# Designing a nanobody against the ATP synthase epsilon chain

The target is the ATP synthase epsilon chain from Rhodobacterales: MAKLIQFDLVSPEKSLVSVKANEINIPGSEGDFSAMSDHAPIITTLRPGFINIFTADKEEQYFVTGGFAEVSAETTSVLAEKAFTKDDLSRAVADKLIVDAKLKHEEIGSDATAKYCSDLEVALSDI

The starting nanobody, numbered sequentially rather than by an antibody scheme, is: QVQLQESGGGLVQAGGSLRLSCAASGNFFSLAIMGWYRQAPGKEREFVAAIIRGGNTMYADSVKGRFTISRDNAKNTVYLQMNSLKPEDTAVYYCASRAGLYWGQGTQVTVSS

Co-folded model of the target and the binder:
């Protein structure tokens, strides 16, 4: 029987996600990856994208706009800038996220803010 | 079992500073994410700050730039340095593990004009 890992996610607007999971898909800045039990330690920033959580009897999904993930053999801990369930992520909410990101890029004008806007638009294109 | 004990609250004038401490005990994964929440009278509990074991942090917009969360993993202690305090920061501040799955008893912070 595979060992479970403890997944915790915190964001300022979303109080808590806390579950035991078999596998967690994470949108890391250097590429998407899966966290499972005994995964090598990783600390990464997050791209805008979906975290998928596979438990014994269901899947859960949260959209994150960015943040940090810390993976260890027994835990996966996420601090998200913003996190949304499927029900919370309407087209109106998604469009506002995109507008706010574009305004920030207009202000800063860096390659990083341009990439963020592109990643965000791709992640939210088919909701 | 997680145990959390806050200290450092008190009365302070606007513009002042306070440093809260939280002594924690628990197993390794129960203390991976630690944080501070606060509750003013008649209001809902709100997020203030969080920190993961590796040191990355997140803050509520209302405190960003004024508050700093830190931790000492060897002592299992979490701190909240609160600068430039305002009357609206008046609340009971709770140390929390795992985004509020476990709470301390809270420490009162009162900011007077």
């Amino acid at each position: 029987m595979a060992k479970l890992i403890q997944f915790d996610l915190v964001s300022p607007e979303k109080s808590l996600v806390s579950v035991k999971a078999n596998e967690i898909n994470i949108p890391g800045s250097e590429g998407d990856f899966s966290a499972m039990s005994d995964h090598a330690p990783i600390i990464t920033t997050l791209r805008p994208g979906f975290i998928n959580i596979f438990t014994a009897d269901k899947e859960e999904q949260y959209f994150v706009t960015g943040g940090f993930a810390e993976v260890s053999a027994e835990t996966t801990s996420v601090l998200a800038e913003k996190a949304f369930t499927k029900d919370d992520l309407s087209r109106a909410v998604a469009d506002k996220l995109i507008v706010d990101a574009k305004l920030k890029h207009e202000e800063i004008g860096s390659d990083a803010t341009a990439k963020y806007c592109s990643d965000l638009e791709v992640a939210l294109s088919d909701i | 079992q997680v145990q959390l004990q806050e200290s450092g609250g008190g009365l302070v004038q606007a513009g002042g500073s306070l440093r809260l401490s939280c002594a924690a005990s628990g197993n390794f994964f129960s203390l991976a994410i630690m944080g501070w929440y606060r509750q003013a009278p008649g209001k809902e509990r709100e997020f203030v700050a969080a920190i993961i074991r590796g040191g990355n942090t997140m803050y509520a917009d209302s405190v960003k730039g004024r508050f700093t969360i830190s931790r000492d993993n060897a002592k299992n202690t979490v701190y909240l340095q609160m600068n430039s305090l305002k009357p609206e920061d008046t609340a009971v501040y709770y140390c929390a593990s795992r985004a509020g799955l476990y709470w301390g008893q809270g420490t009162q912070v009162t900011v007077s004009s």

All structures and changes in binding here are computational predictions, unconfirmed by measurement.

## CDR2 and its neighbouring loops

How do the binder mutations Ala50Met, Met58Thr and Arg98Asn change binding? Ala50 grazes the target's Val10 and Leu79, Met58 lies against its Pro12, Phe68 and Leu79 to Glu81, and Arg98 hydrogen-bonds to its Gln6 and Ser18.

They sharply erode predicted binding, leaving no reliable pose. Shortening two long, well-connected side chains may be responsible, but the three effects cannot be separated.

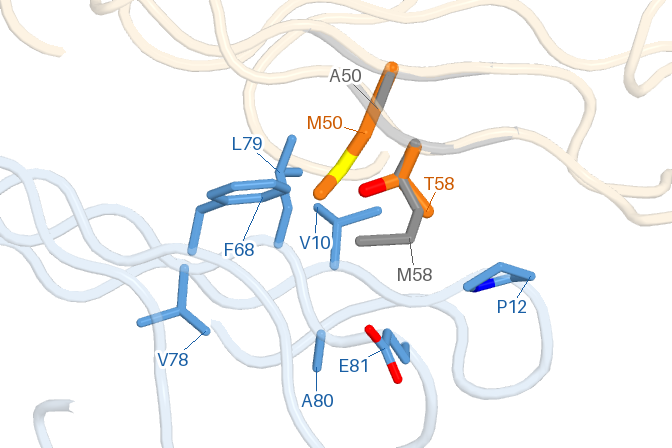
Met58Thr and Ala50Met laid onto the earlier pose near target Pro12, Phe68 and Leu79, with old side chains gray, new ones orange and target residues blue. Throughout, dashed lines are the polar contacts of just the one model drawn; the description keeps to bonds found in a majority of the models.

Would Phe28Leu, Ile51Phe and Met58Tyr make the binder behave differently from the running best? Of the old residues, only Met58 touches the target steadily, around Pro12 and Leu79.

Yes, it is predicted to bind far more weakly, with no dependable placement. A rigid ring may fit poorly where methionine bends, though the other mutations could disturb the loops.

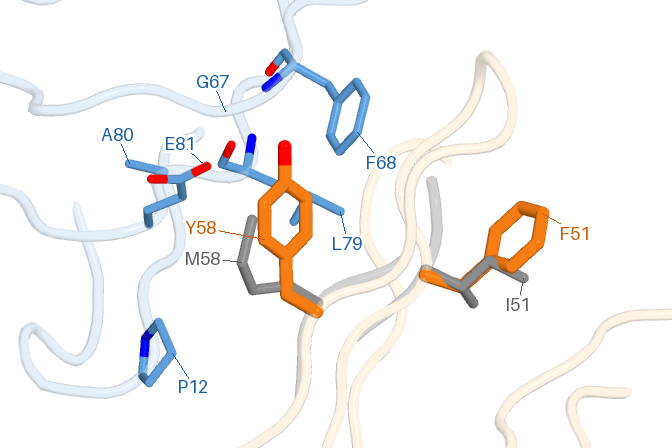
Met58Tyr and Ile51Phe laid onto the earlier pose near target Pro12, Phe68 and Leu79.

Can Ile52Leu, Ala99Pro and Leu101Asn be regarded as beneficial? Ile52 rests on the target's Glu70 and Leu79, Ala99 rests on its Val10 and Leu16, and Leu101 brushes its Ser18.

Yes, the predicted effect is beneficial, and this variant becomes the running best. Leu52 adds target Ser77 to its contacts, Pro99 meets target Asp8, and Asn101 has no steady partner. The pose shifts: binder Tyr37 and Gly55 gain hydrogen bonds to target Pro12 and Glu70, while binder Ile33 and Phe47 lose some packing. No single mutation can yet take the credit.

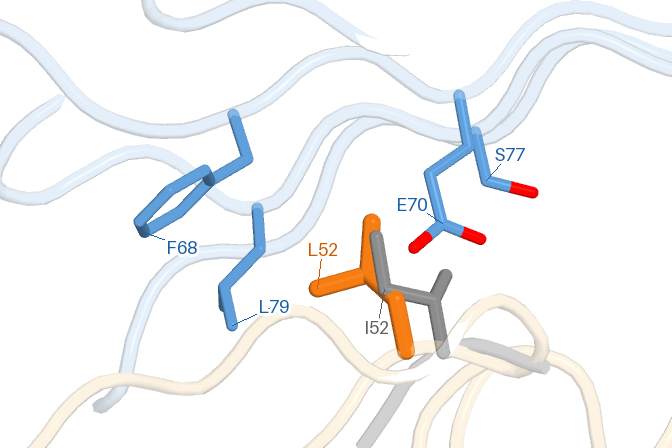
Ile52Leu with target Phe68, Glu70, Ser77 and Leu79.

If we swap in Asn56Phe, Met58Asp and Pro99Ala, does the binder hold on differently? Asn56 touches the target's Phe68 and hydrogen-bonds to its Glu70, Met58 covers its Pro12 and Leu79 to Glu81, and Pro99 touches its Asp8.

Yes, it is predicted to lose hold badly, and no convincing complex emerges. One plausible cause is that Asp58 brings negative charge to a largely nonpolar patch beside target Glu81.

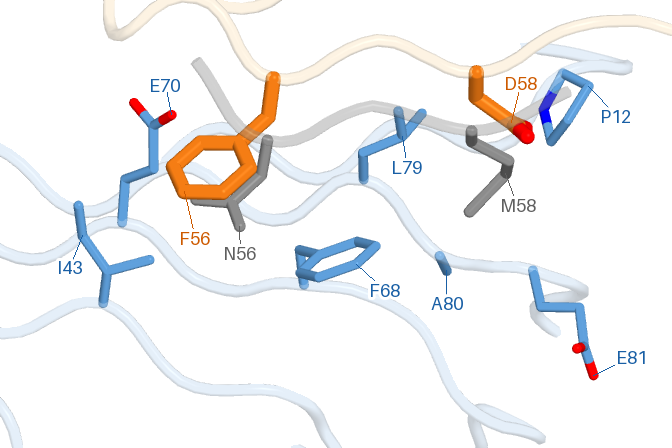
Asn56Phe and Met58Asp with target Phe68, Glu70, Leu79 and Glu81.

Is binding impaired by Leu52Arg, Arg53Gly and Pro99Tyr? Leu52 sits on the target's Glu70, Ser77 and Leu79, Arg53 skims its Glu70, and Pro99 meets its Asp8.

Yes, predicted binding is severely impaired, and the pose is uncertain. Arginine and tyrosine may be too large for their sites, and glycine may loosen CDR2.

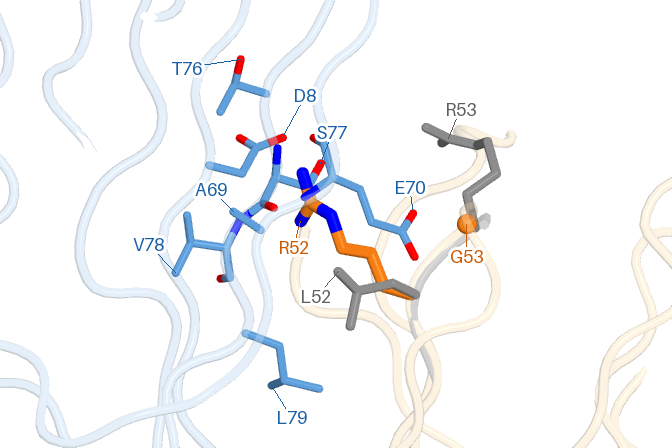
Leu52Arg and Arg53Gly laid onto the earlier pose near target Glu70, Ser77 and Leu79.

What do Gly54Lys, Thr57Ile and Pro99Val do to binding? The Gly54 backbone hydrogen-bonds to the target's Glu70, Thr57 grazes its Phe68, and Pro99 touches its Asp8.

They erode predicted binding. Lys54 keeps the backbone bond and reaches target Ile43, Ile57 remains peripheral, and Val99 moves to target Val10. Binder Gly55 loses its bond to Glu70, so the CDR2 turn may be less well seated.

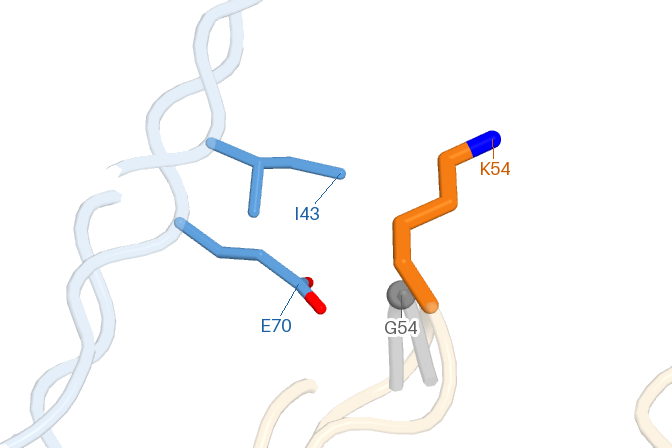
Gly54Lys with target Ile43 and Glu70.

## CDR3 and CDR1, near target Asp8 and Glu74

Would Pro99Ala alone change binding relative to the running best? Pro99 lies against the target's Asp8.

Yes, binding is predicted to be stronger, and the mutation is kept. Ala99 only brushes target Ser18, but the pose shifts. Binder Ile33 regains target Asp8 and Ser77, binder Phe29 trades target Gln6 for Glu74, and binder Tyr37 leaves target Pro12. Removing proline's backbone constraint may let the binder settle better. This also suggests that the earlier failure containing Pro99Ala came from Asn56Phe, Met58Asp or both.

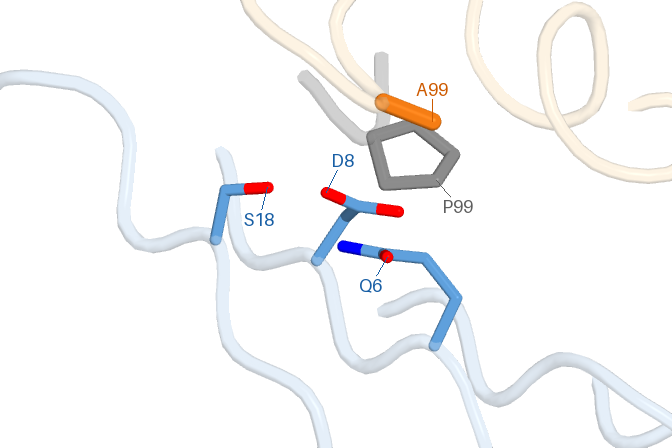
Pro99Ala with target Gln6, Asp8 and Ser18, the old binder laid onto the new pose.

Can Arg98Trp be considered helpful? In this pose, Arg98 only lightly touches the target's Asp8, Val10, Leu16 and Ser18.

No, it is predicted to be detrimental. Trp98 packs against Val10 and Leu16, but this apparently cannot replace a flexible positive charge near Asp8.

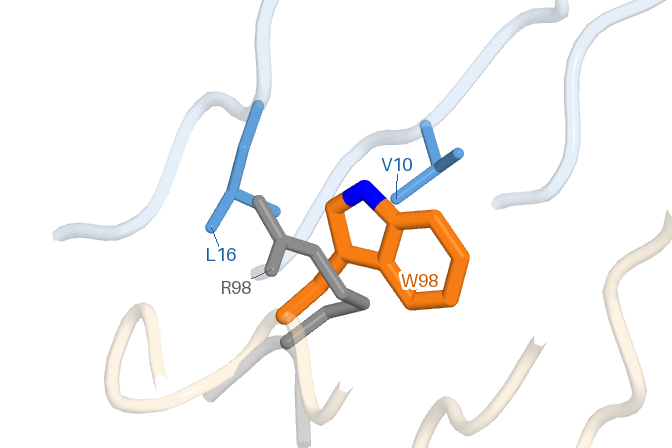
Arg98Trp with target Val10 and Leu16.

With Phe29Asn swapped in, does the binder hold the target differently? Phe29, in CDR1, leans on the target's Glu74 and Thr75.

Yes, it is predicted to hold on much better, making this the running best. Asn29 hydrogen-bonds to Glu74 and keeps Thr75. Elsewhere, binder Leu52 gains target Phe68, Arg98 bonds to target Gln6, and Ala99 meets target Asp8. A small amide probably suits this polar edge better than an aromatic ring.

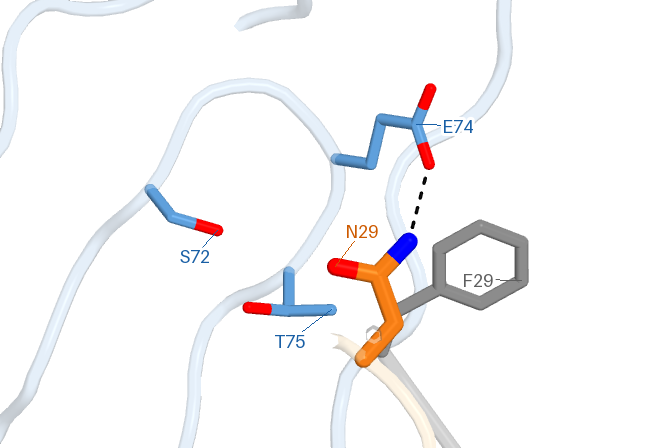
Phe29Asn with target Ser72, Glu74 and Thr75.

## The strands around target Phe68 and Leu79, and their edges

Does Leu52Ser impair binding? Leu52 now spans the target's Phe68, Glu70, Ser77 and Leu79.

Yes, the predicted impairment is large. Ser52 hydrogen-bonds to Glu70 but gives up the other three residues, and binder Arg98 loses its links to target Gln6 and Asp8. A hydrogen bond seems poor compensation for the lost nonpolar cover.

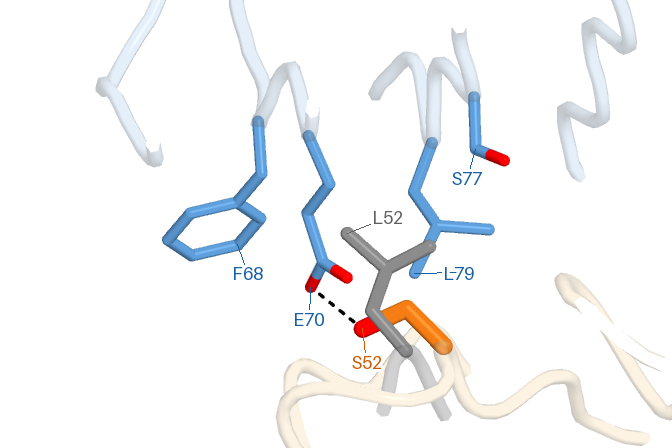
Leu52Ser with target Phe68, Glu70, Ser77 and Leu79.

How does Ile51Val change binding? Ile51 makes only glancing contact with the target's Leu79.

It leaves predicted binding about as is, and the running best stands. Val51 grazes Leu79 too, so the missing methyl group probably contributes little.

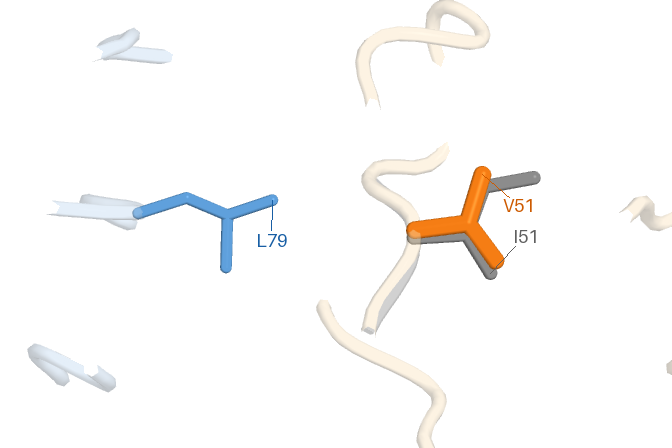
Ile51Val with target Leu79.

Would Asn56Leu bind differently from the running best? Asn56 lies against the target's Phe68.

Yes, far more weakly in the prediction. Leu56 still meets Phe68, and binder Glu44 gains a salt bridge to target Lys14. However, binder Leu52 loses target Phe68 and Ser77, and Arg98 loses its salt bridge to target Asp8. Asparagine may support the shape of the CDR2 turn in a way leucine cannot.

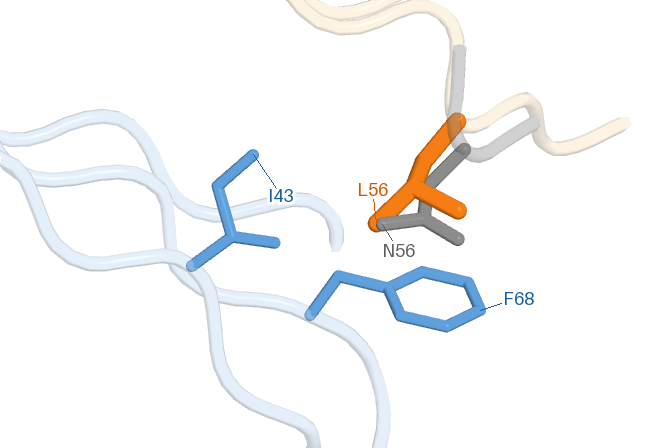
Asn56Leu with target Ile43 and Phe68.

Can Asn29Arg be counted as beneficial? Asn29 hydrogen-bonds to the target's Glu74 and touches its Thr75.

No, the expected effect is detrimental. Arg29 forms a salt bridge with Glu74 and keeps Thr75, but comes close to the target's positive Lys20. Binder Arg98 also loses its bonds to target Asp8 and Ser18. Repulsion and extra length probably outweigh the new charge pair.

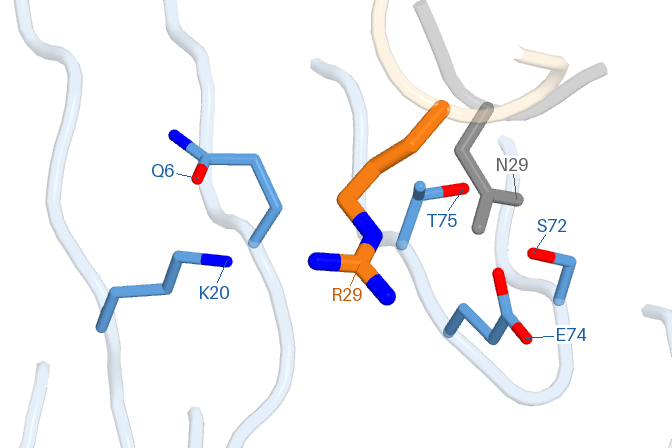
Asn29Arg with target Lys20, Glu74 and Thr75.

If we introduce Leu52Tyr, Gly54Arg and Asn56Ser, does the binder's hold change? Leu52 covers the target's Phe68, Glu70, Ser77 and Leu79, the Gly54 backbone bonds to Glu70, and Asn56 touches Phe68.

Yes, its predicted hold is far poorer, with no trustworthy pose. The two larger side chains may crowd the turn, though none of these mutations is isolated.

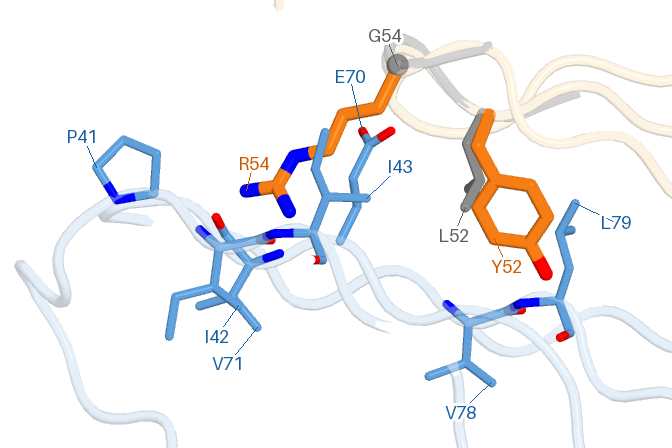
Leu52Tyr and Gly54Arg laid onto the earlier pose near target Ile43, Glu70 and Leu79.

Is binding harmed by Thr57Pro? Thr57 just skims the target's Phe68 and Leu79.

Yes, the modelled harm is large. Pro57 skims the same residues, while binder Arg98 loses its hydrogen bonds to target Gln6 and Ser18. The local contacts do not explain this, but proline may distort the backbone beside Met58.

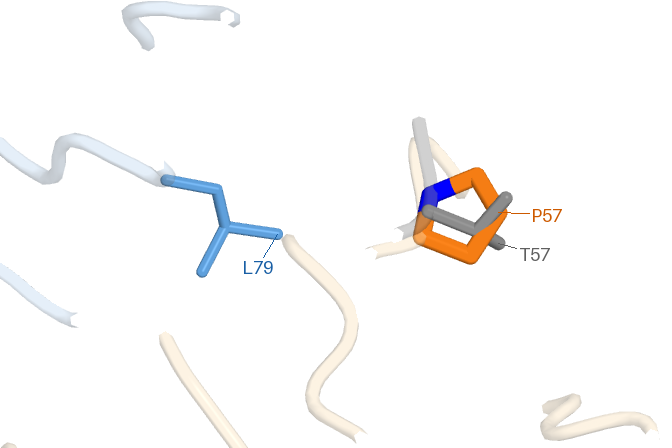
Thr57Pro with target Leu79.

## Where CDR2 and CDR3 meet the target's sheet

How do Leu52Ser, Met58Ile and Asn101Leu affect binding? Leu52 and Met58 share the target's Phe68 and Leu79, with Met58 extending to its Pro12, Ala80 and Glu81. Asn101 now hydrogen-bonds to its Ser18.

They greatly erode predicted binding. Ser52 bonds to target Glu70 and touches Leu79, Ile58 keeps Leu79 but shifts toward target Val10 to Pro12, and Leu101 loses the Ser18 bond. Leu52Ser was very costly alone, so the other mutations' share is unclear.

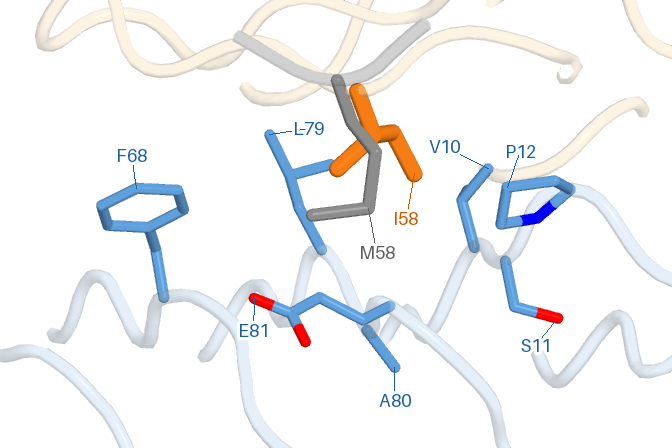
Met58Ile with target Val10, Pro12, Phe68 and Leu79.

Would Ala99Lys alter binding relative to the running best? Ala99 sits against the target's Asp8.

Yes, binding is expected to be much weaker. Lys99 does not pair with Asp8, instead lying along target Leu16 and Val17 and bonding to the Leu16 backbone. Binder Arg98 loses its bonds to target Asp8 and Ser18, suggesting that the long side chain displaces its neighbour.

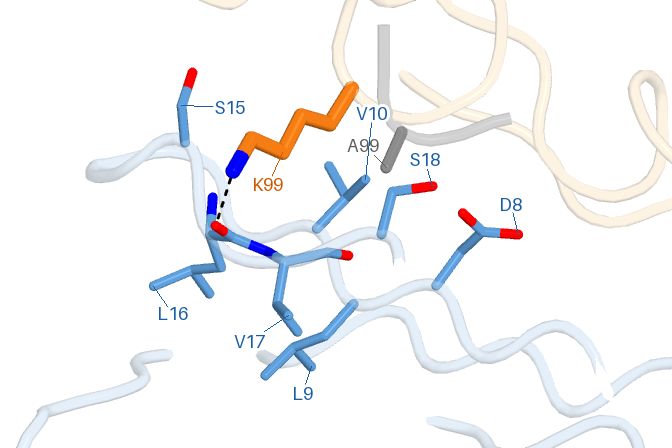
Ala99Lys with target Asp8, Leu16, Val17 and Ser18.

Can Leu52Ile be regarded as beneficial? Leu52 contacts the target's Phe68, Glu70, Ser77 and Leu79.

No, it is predicted to be highly detrimental. Ile52 keeps all but Phe68, and binder Ile33 takes over from Ala50 against Leu79. The two side chains are isomers, so shape probably decides: leucine branches farther from the backbone and can reach Phe68.

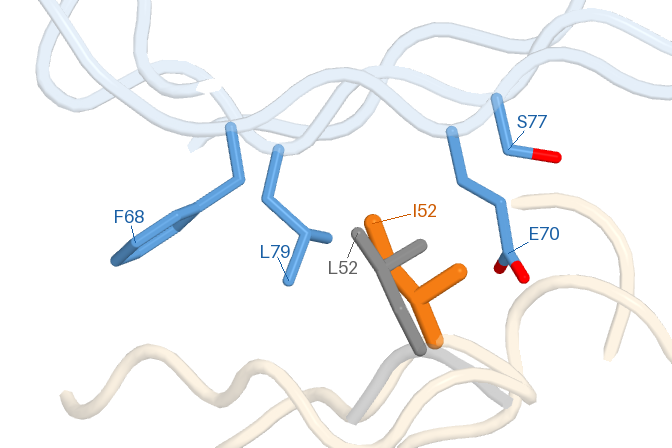
Leu52Ile with target Phe68, Glu70, Ser77 and Leu79.

## What the target wants from a binder

The best design carries Phe29Asn, Ile52Leu and Leu101Asn. It has a confidently modelled interface and is predicted to bind far better than the start.

Its sequence is: QVQLQESGGGLVQAGGSLRLSCAASGNFNSLAIMGWYRQAPGKEREFVAAILRGGNTMYADSVKGRFTISRDNAKNTVYLQMNSLKPEDTAVYYCASRAGNYWGQGTQVTVSS

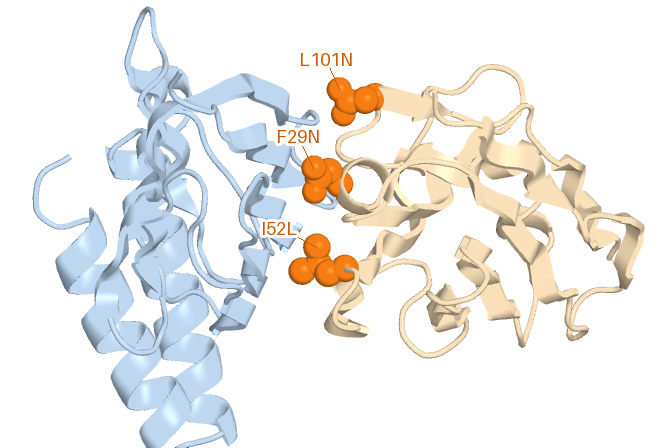
The final complex, with the target pale blue, the binder pale orange and side chains that differ from the start as orange spheres.

At the centre, the predictions favor well-fitted nonpolar side chains. Binder Leu52 and Met58 cover target Phe68 and Leu79, supported by Ala50, while the unvaried Ile33 and Phe47 meet target Val10. Position 52 prefers leucine even to isoleucine. Every variant replacing Met58 fares much worse, though each also carries other mutations.

Around that centre, they favor polar partners. Binder Asn29 bonds to target Glu74, the Gly54 backbone to Glu70, and Arg98 to Gln6, Asp8 and Ser18. Asn101 also bonds to Ser18, although its benefit is never isolated. Position 56 does best with asparagine and position 99 with alanine, while position 51 tolerates valine.

The predictions disfavor bulk at binder positions 29 and 99, proline at 57 or 99, leucine at 56 and tryptophan at 98. A new hydrogen bond or salt bridge is unlikely to help if it costs the packing of Leu52 or the polar links of Arg98.